The target is bL12, a protein of the large ribosomal subunit of Pseudomonas aeruginosa. Its binding site has two parts: a largely hydrophobic surface on the N-terminal helices, and a lysine-rich helical patch in the C-terminal region.

Target sequence: MALTNEDIINAVSEMSVMQVVELIKAMEEKFGVTAAAATVAAAGPAAAAAEEQTEFTIVLAEAGDKKVNVIKVVRELTGLGLKEAKAVVDGAPGVVKEGASKEEAEAAKKALEEAGAKVELK

The starting design is a 78-residue minibinder: SPYEVEKATKETVILFLMAIKAIKEKKRNGVSKKEIERFADDTISESIKIVDAADSGDDELYRIADTGMDIVKALVAQ

A model of the two together, with the target as the first chain:
Amino acid sequence: MALTNEDIINAVSEMSVMQVVELIKAMEEKFGVTAAAATVAAAGPAAAAAEEQTEFTIVLAEAGDKKVNVIKVVRELTGLGLKEAKAVVDGAPGVVKEGASKEEAEAAKKALEEAGAKVELK
Amino acid sequence: SPYEVEKATKETVILFLMAIKAIKEKKRNGVSKKEIERFADDTISESIKIVDAADSGDDELYRIADTGMDIVKALVAQ
């Protein structure tokens, strides 16, 4: 008999937490992935603008009603792990990324606004 | 709570195991890469929703979610 989704649900439901941890470790090895190492985004003071601004700071002013989508975009933009990306969104208003090019900053603003956020470039 | 963390952990693992199975089936059945990418994206959103609803500081839960998301993205890229 082929495995069903119900068989998967029942099997995982019967597992201890230790068994689940061991399963995830086996999956990492099988699929050739490892969990991303978390780096904490530093909140720095706004830099004084030069005469022609070539680097931008992406600021999440408000997360909006679609927090899950905003977290997903922040994770993609920053390369942060899920915990750190969630912390950035929960801590709004705050800095998402510093030192972005004009093109990168505008693309990021568009993506975050499409996810429902309110974004500022500084 | 330990109960909410355990529940979210199991839900996350179930979600990704079922998604891995579904992606492999979709590829075998000739489903377009764009459609498979959409399914993977929806799976990733659901995993973030599960973890956010638990609202715990449990590092292992976050690691499990990150692993699942990375696996799903890797499967789509193959």
């Amino acid at each position: 008999m082929a495995l069903t989704n119900e068989d998967i649900i029942n099997a995982v439901s019967e597992m201890s937490v230790m068994q689940v941890v061991e399963l995830i470790k086996a999956m990492e090895e099988k699929f050739g992935v490892t969990a991303a190492a978390a780096t904490v985004a530093a909140a720095g003071p706004a830099a004084a603008a030069a005469e022609e601004q070539t680097e931008f700071t992406i600021v999440l002013a408000e997360a909006g009603d679609k927090k899950v989508n905003v977290i997903k975009v922040v994770r993609e933009l920053t390369g942060l792990g899920l915990k750190e990306a969630k912390a950035v969104v929960d801590g709004a208003p705050g800095v998402v990324k510093e030192g972005a090019s004009k093109e990168e900053a505008e693309a990021a603003k568009k993506a975050l606004e499409e996810a429902g956020a309110k974004v500022e470039l500084k | 709570s330990p109960y909410e963390v355990e529940k979210a952990t199991k839900e996350t693992v179930i979600l990704f195991l079922m998604a891995i199975k579904a992606i492999k089936e979709k590829k075998r059945n000739g489903v377009s890469k764009k459609e498979i990418e959409r399914f993977a994206d929806d799976t990733i959103s659901e995993s973030i929703k599960i973890v956010d609803a638990a609202d715990s500081g449990d590092d292992e839960l976050y690691r499990i979610a990150d692993t699942g998301m990375d696996i799903v993205k890797a499967l789509v890229a193959q």

Nothing here has been measured, as both the structures and the effects on binding are a model's predictions. Binder helix 1 lies against the hydrophobic surface, helix 2 meets the basic patch, and helix 3 reaches both. Each round makes one or two replacements in the reference, the best design so far, and is judged against it.

Round 1 introduces p.Asp70Leu, which is expected to help slightly. On helix 3, the aspartate touches target Val33 and forms a salt bridge with Arg75. Leucine gives up the bridge but lies against both Val33 and Ala35, and binder Lys73 no longer sits near the like-charged Arg75. Added nonpolar contact and less repulsion may just outweigh the lost ion pair. This variant becomes the reference.

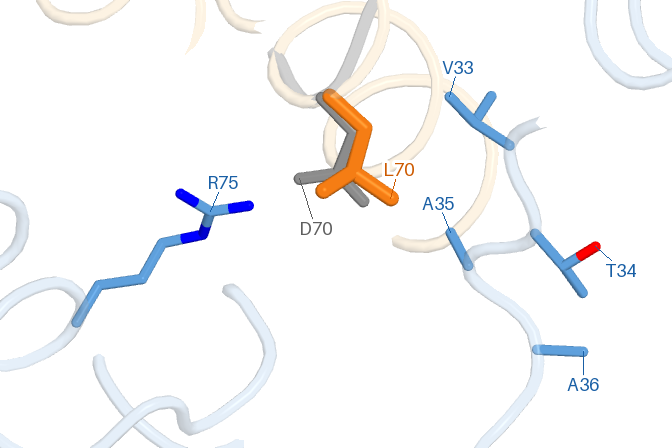
The p.Asp70Leu replacement, with the old side chain gray, the new one orange, and target residues including Val33, Ala35 and Arg75 blue. Throughout, dashed lines are the polar contacts of just the one model drawn; the text goes by what most predictions agree on, which may be fewer bonds.

In round 2, p.Ile64Trp is expected to make little difference. Isoleucine on helix 3 touches target Ile24, and the larger tryptophan also reaches Met27. Binder Thr67 loses its own contact with Ile24 while gaining others, so the bulk seems mainly to redistribute contacts. The reference keeps Ile64.

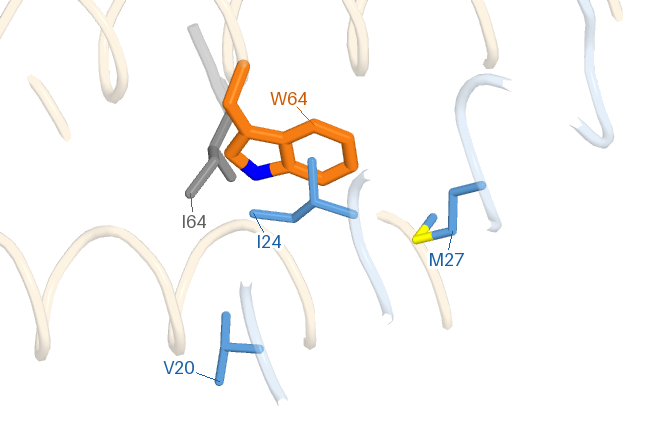
Close-up of p.Ile64Trp with target Val20, Ile24 and Met27.

Round 3 makes p.Lys21Arg, with no real change predicted. The helix 1 lysine rests against target Leu3 and Thr4. Arginine hydrogen-bonds to Asn5 and the Leu3 backbone and touches Ile8. Such bonds may merely replace bonds to water, and Lys21 stays.

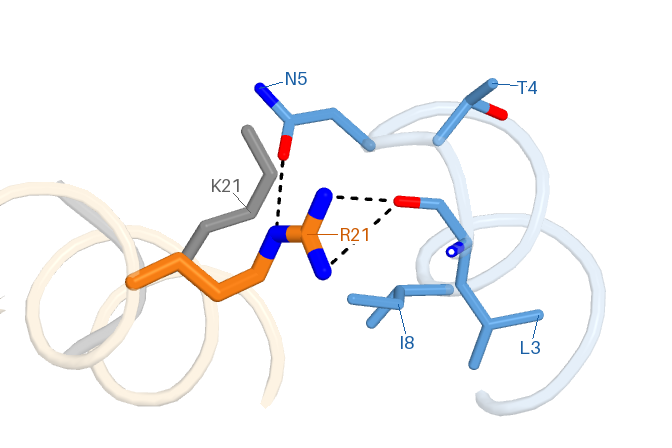
Target Leu3, Thr4, Asn5 and Ile8 around p.Lys21Arg.

Round 4, p.Ile71Leu, is expected neither to help nor to hurt. This helix 3 isoleucine meets target Met27, Phe31 and Val33, whereas leucine meets Glu28 and Val33. Binder Lys24 picks up contact with Phe31, perhaps compensating. The reference is unchanged.

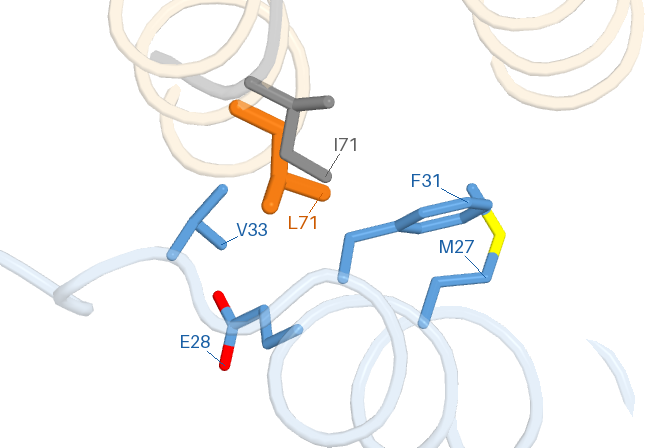
The p.Ile71Leu replacement beside target Met27, Glu28, Phe31 and Val33.

With p.Ile64Leu, round 5 is predicted to leave binding about level. Leucine touches target Ile24 just as isoleucine does, offering the same size and hydrophobicity with different branching. It is not carried forward.

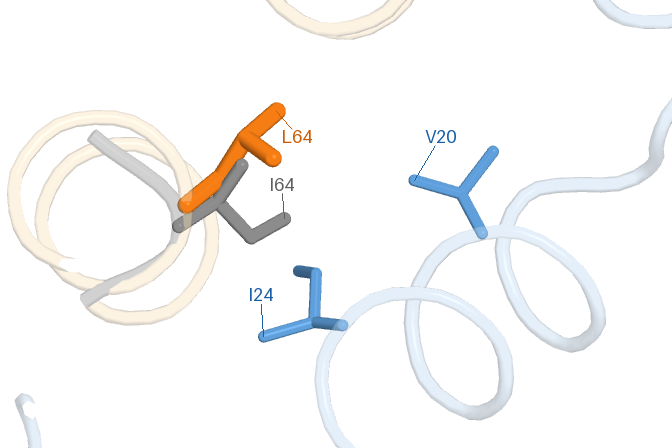
View of p.Ile64Leu with target Val20 and Ile24.

Round 6 pairs p.Met18Pro with p.Ile64Ser and is expected to hurt. On helix 1, methionine spans target Asn5, Ile8 and Ile9, while proline reaches only Asn5. Serine on helix 3 still touches target Ile24. Proline sheds hydrophobic contact and lacks the amide hydrogen that a helix uses, making it a plausible cause, but the pairing prevents assigning blame. Both are dropped.

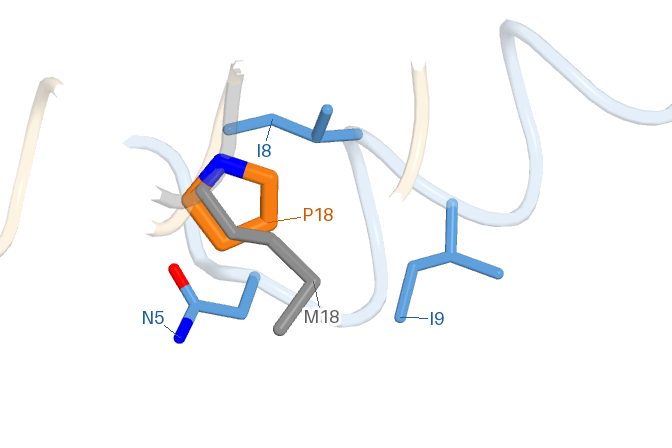
The p.Met18Pro replacement with target Asn5, Ile8 and Ile9.

Little effect is expected from p.Ile14Leu in round 7. Leucine preserves this helix 1 position's contacts with target Ile9 and Val12 and adds Ile8. Binder Met18 loses Ile8 at the same time, suggesting that one neighbour simply takes over from another. The reference retains Ile14.

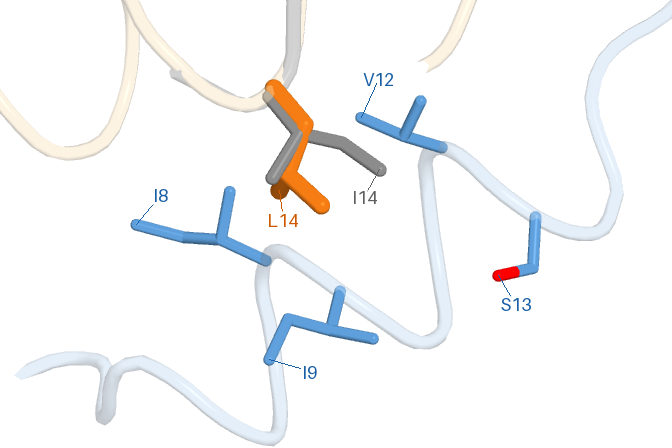
Target Ile8, Ile9, Val12 and Ser13 beside p.Ile14Leu.

Round 8 brings p.Ile71Glu, which is predicted to be roughly neutral. Glutamate loses target Met27 but stays against Phe31 and Val33. A charge beside hydrophobic residues is often costly, so its methylene groups may supply the contact while the carboxylate stays in water. The binder keeps its isoleucine.

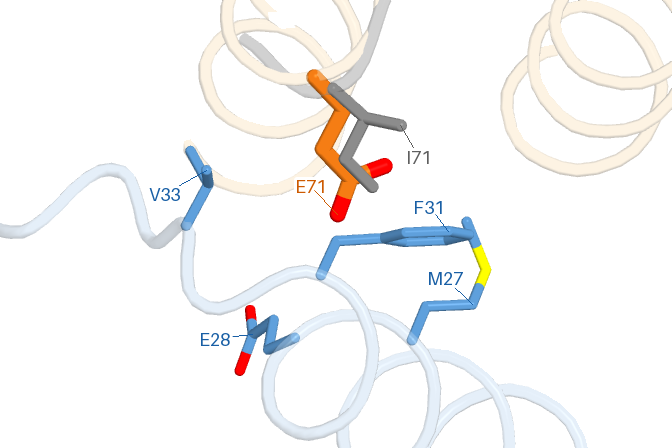
Close-up of p.Ile71Glu with target Met27, Phe31 and Val33.

In round 9, p.Ile64Phe is expected to hurt slightly, and is set aside. The ring touches target Ile24, as isoleucine does, while binder Glu60 loses target Val21 and binder Thr67 loses Ile24. Tryptophan brings those same losses without a penalty, so neither bulk nor these contacts explain the result.

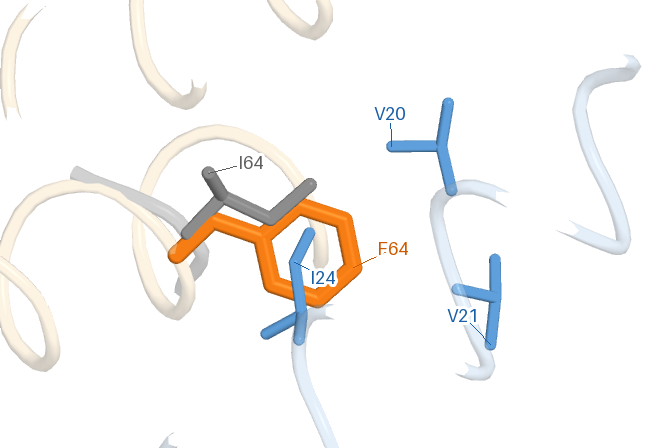
The p.Ile64Phe replacement near target Val20, Val21 and Ile24.

Round 10, p.Lys21Thr, is expected to hurt. The binder shifts on the target: where lysine meets target Leu3 and Thr4, threonine lies against Val20 and Val21, and binder Lys10 loses its hold on target Val12 and Ser13. Since arginine is tolerated, a long, basic side chain here may help keep helix 1 in register. The reference stands.

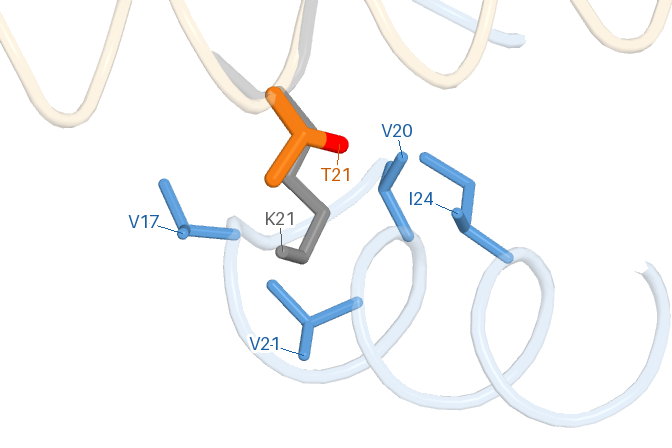
View of p.Lys21Thr with target Val17, Val20, Val21 and Ile24, the old binder overlaid on the new pose.

The replacement in round 11, p.Leu17Phe, is expected to hurt. Leucine on helix 1 sits between target Ile8 and Met27, and phenylalanine keeps both and adds Leu23. However, binder Met18 loses target Ile8, and binder Leu70 loses target Ala35. The rigid ring may unsettle the surrounding fit, a reminder that touching more residues need not mean fitting better. Leu17 remains.

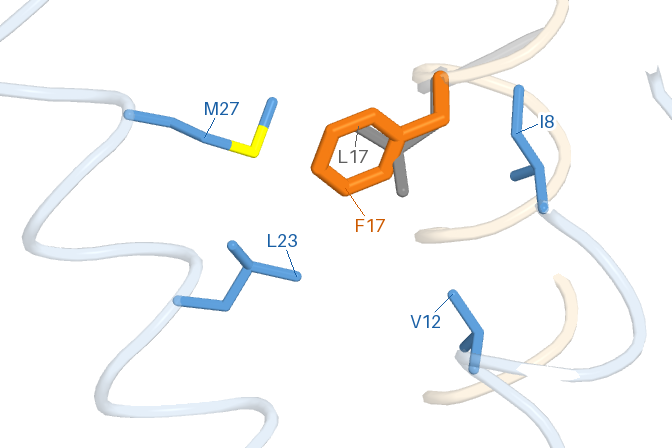
Target Ile8, Val12, Leu23 and Met27 around p.Leu17Phe.

Round 12 tries p.Ser45Asn, a change expected to hurt. Serine on helix 2 hydrogen-bonds to target Lys72, whereas asparagine touches the lysine without bonding. The longer side chain probably places its oxygen poorly for that bond, and it is not adopted.

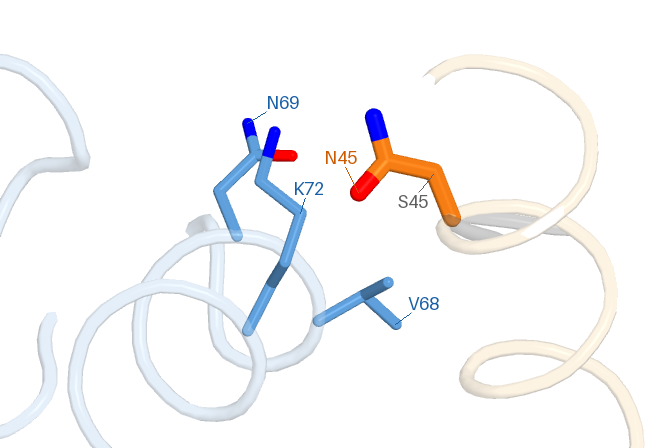
The p.Ser45Asn replacement with target Val68, Asn69 and Lys72.

In round 13, p.Asp66Gln is expected to hurt greatly. The helix 3 aspartate forms a salt bridge with target Arg75, touches Gly81 and Leu82, and hydrogen-bonds to the Leu82 backbone. Neutral glutamine keeps everything but the bridge, and binder Met69 also loses Arg75 and Leu82. The charge likely anchors this region, especially with binder Asp70 already gone. Asp66 stays.

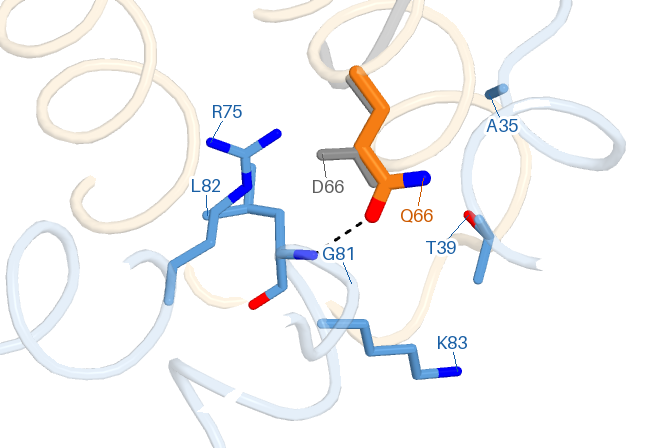
Close-up of p.Asp66Gln with target residues including Arg75, Gly81 and Leu82.

Round 14 combines p.Tyr62Trp and p.Met69Tyr, both on helix 3, with no net effect expected. Tryptophan covers target Leu82, Lys83 and Lys86, just as the original tyrosine does. At binder position 69, the new tyrosine keeps target Arg75 and exchanges Leu82 for a hydrogen bond to Glu76. Gains and losses may cancel, and neither replacement is kept.

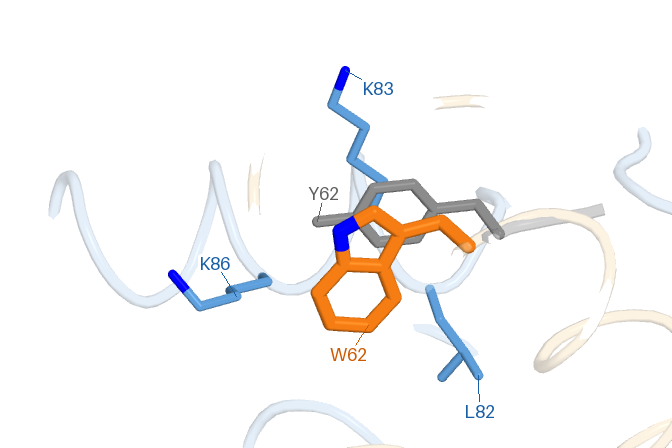
Target Leu82, Lys83 and Lys86 beside p.Tyr62Trp.

Predicted binding hardly moves with p.Glu60Ile in round 15. Either side chain on helix 3 touches target Val21. Isoleucine is the more natural partner for valine, but the salt bridge from binder Arg63 to target Glu28 disappears, possibly offsetting any benefit. The reference keeps Glu60.

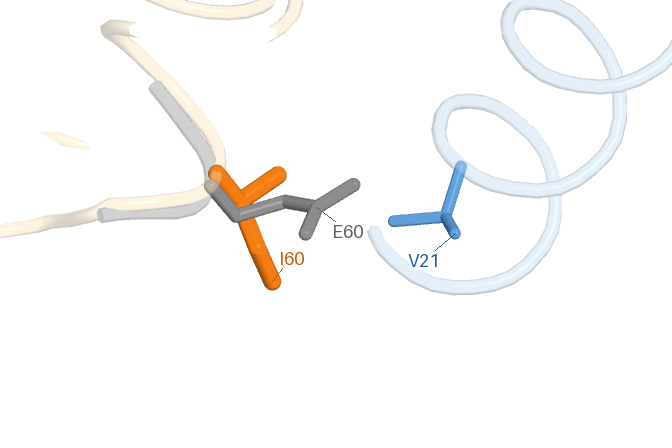
The p.Glu60Ile replacement next to target Val21.

Round 16 makes p.Ala74Lys, which is expected to help a little. Alanine on helix 3 has no lasting contact with the target. Lysine reaches out to hydrogen-bond with the backbone of target Phe31 and Gly32. A target helix ends there, and the free carbonyls typical of helix ends probably suit a positively charged donor. Lys74 joins Leu70 in the reference.

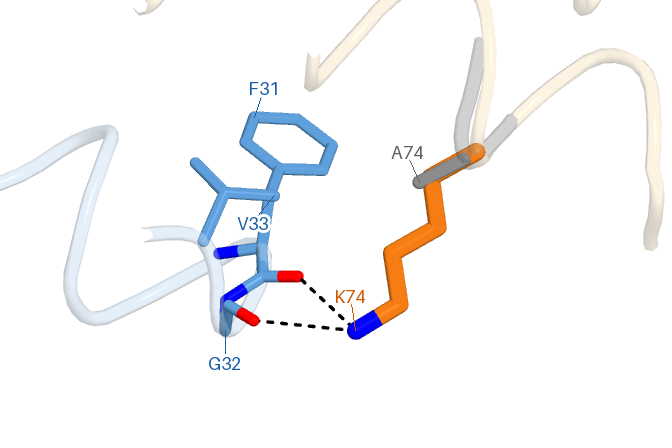
View of p.Ala74Lys with target Phe31, Gly32 and Val33.

Together, p.Ile48Phe and p.Met69Trp in round 17 are expected to hurt badly. The helix 2 isoleucine nestles among target Val68, Ile71, Lys72 and Leu82, and phenylalanine loses Lys72. On helix 3, tryptophan keeps target Arg75 but trades Leu82 for Glu76. Binder Asp41 also loses its salt bridge to Lys72. Two large rings may crowd this patch, though their separate effects are unknown. Both are discarded.

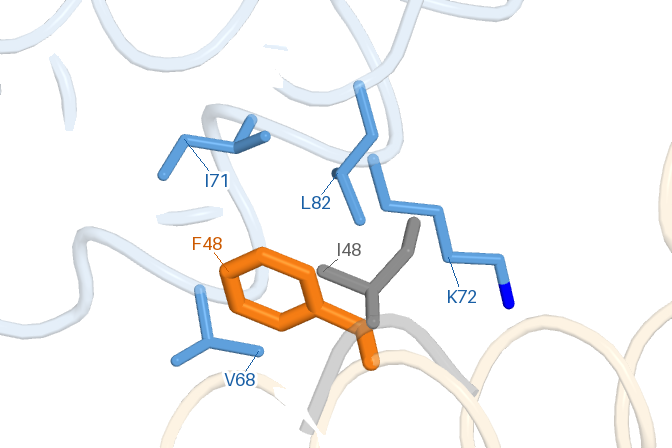
Target Val68, Ile71, Lys72 and Leu82 around p.Ile48Phe.

Round 18 pairs p.Val13Leu with p.Ser45Thr and is expected to help. Valine on helix 1 touches target Val12 and Ile24, while leucine spreads across Val12, Val20, Leu23 and Met27. Threonine on helix 2 preserves the hydrogen bond to target Lys72 that asparagine loses. Fuller hydrophobic contact is a plausible reason, but neither replacement is tested alone. Both enter the reference.

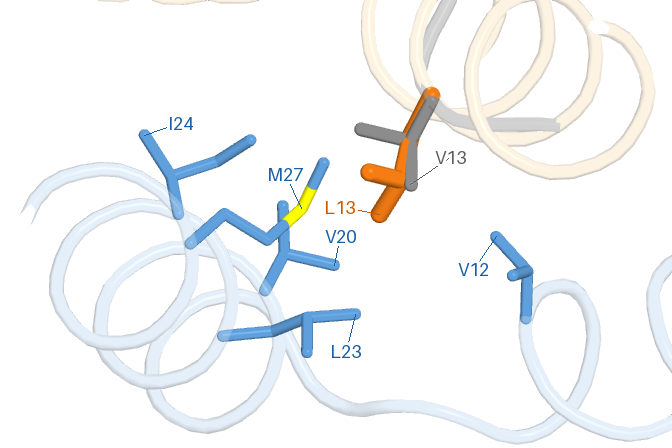
The p.Val13Leu replacement among target Val12, Val20, Leu23, Ile24 and Met27.

In round 19, p.Met18Ser is expected to hurt slightly. Methionine lies along target Asn5, Ile8 and Ile9, whereas the small, polar serine only grazes Asn5 and Ile8. Lost hydrophobic cover probably accounts for the cost, consistent with the proline-containing variant. Met18 is retained.

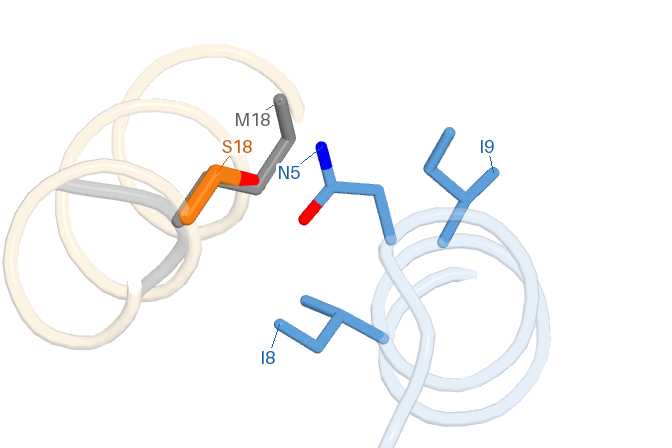
Close-up of p.Met18Ser with target Asn5, Ile8 and Ile9.

The best design overall is the round 18 reference, which carries p.Val13Leu, p.Ser45Thr, p.Asp70Leu and p.Ala74Lys. It is predicted to be far better than the start, and its interface is modelled with confidence.

Final sequence: SPYEVEKATKETLILFLMAIKAIKEKKRNGVSKKEIERFADDTITESIKIVDAADSGDDELYRIADTGMLIVKKLVAQ

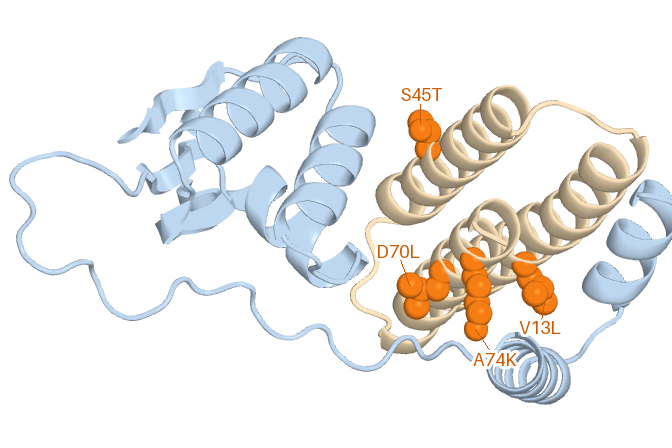
The whole final complex, with the target pale blue, the binder pale orange, and side chains that differ from the start as orange spheres.

Against the target's N-terminal helices, the predictions favor a nonpolar, non-aromatic stripe of binder Leu13, Ile14, Leu17 and Met18. Binder Lys10 and a long, basic residue at position 21 flank it with hydrogen bonds. On helix 3, they modestly favor leucine at 70 against target Val33 and Ala35, and lysine at 74 to reach the target backbone.

At the basic patch, they favor keeping binder Asp66 paired with target Arg75, a small hydroxyl side chain at 45 for target Lys72, and Ile48 and Met69 around target Leu82. Binder Asp41, Asp52, Asp55 and Asp59 pair with target lysines, although they are never varied. Binder positions 60, 64 and 71 are more forgiving, with no gain from the replacements tried.

The predictions argue most strongly against neutralizing binder position 66 or placing large rings at 48 and 69 together. They also disfavor phenylalanine at 17, threonine at 21, asparagine at 45, and proline at 18 combined with serine at 64, with milder costs for serine at 18 or phenylalanine at 64.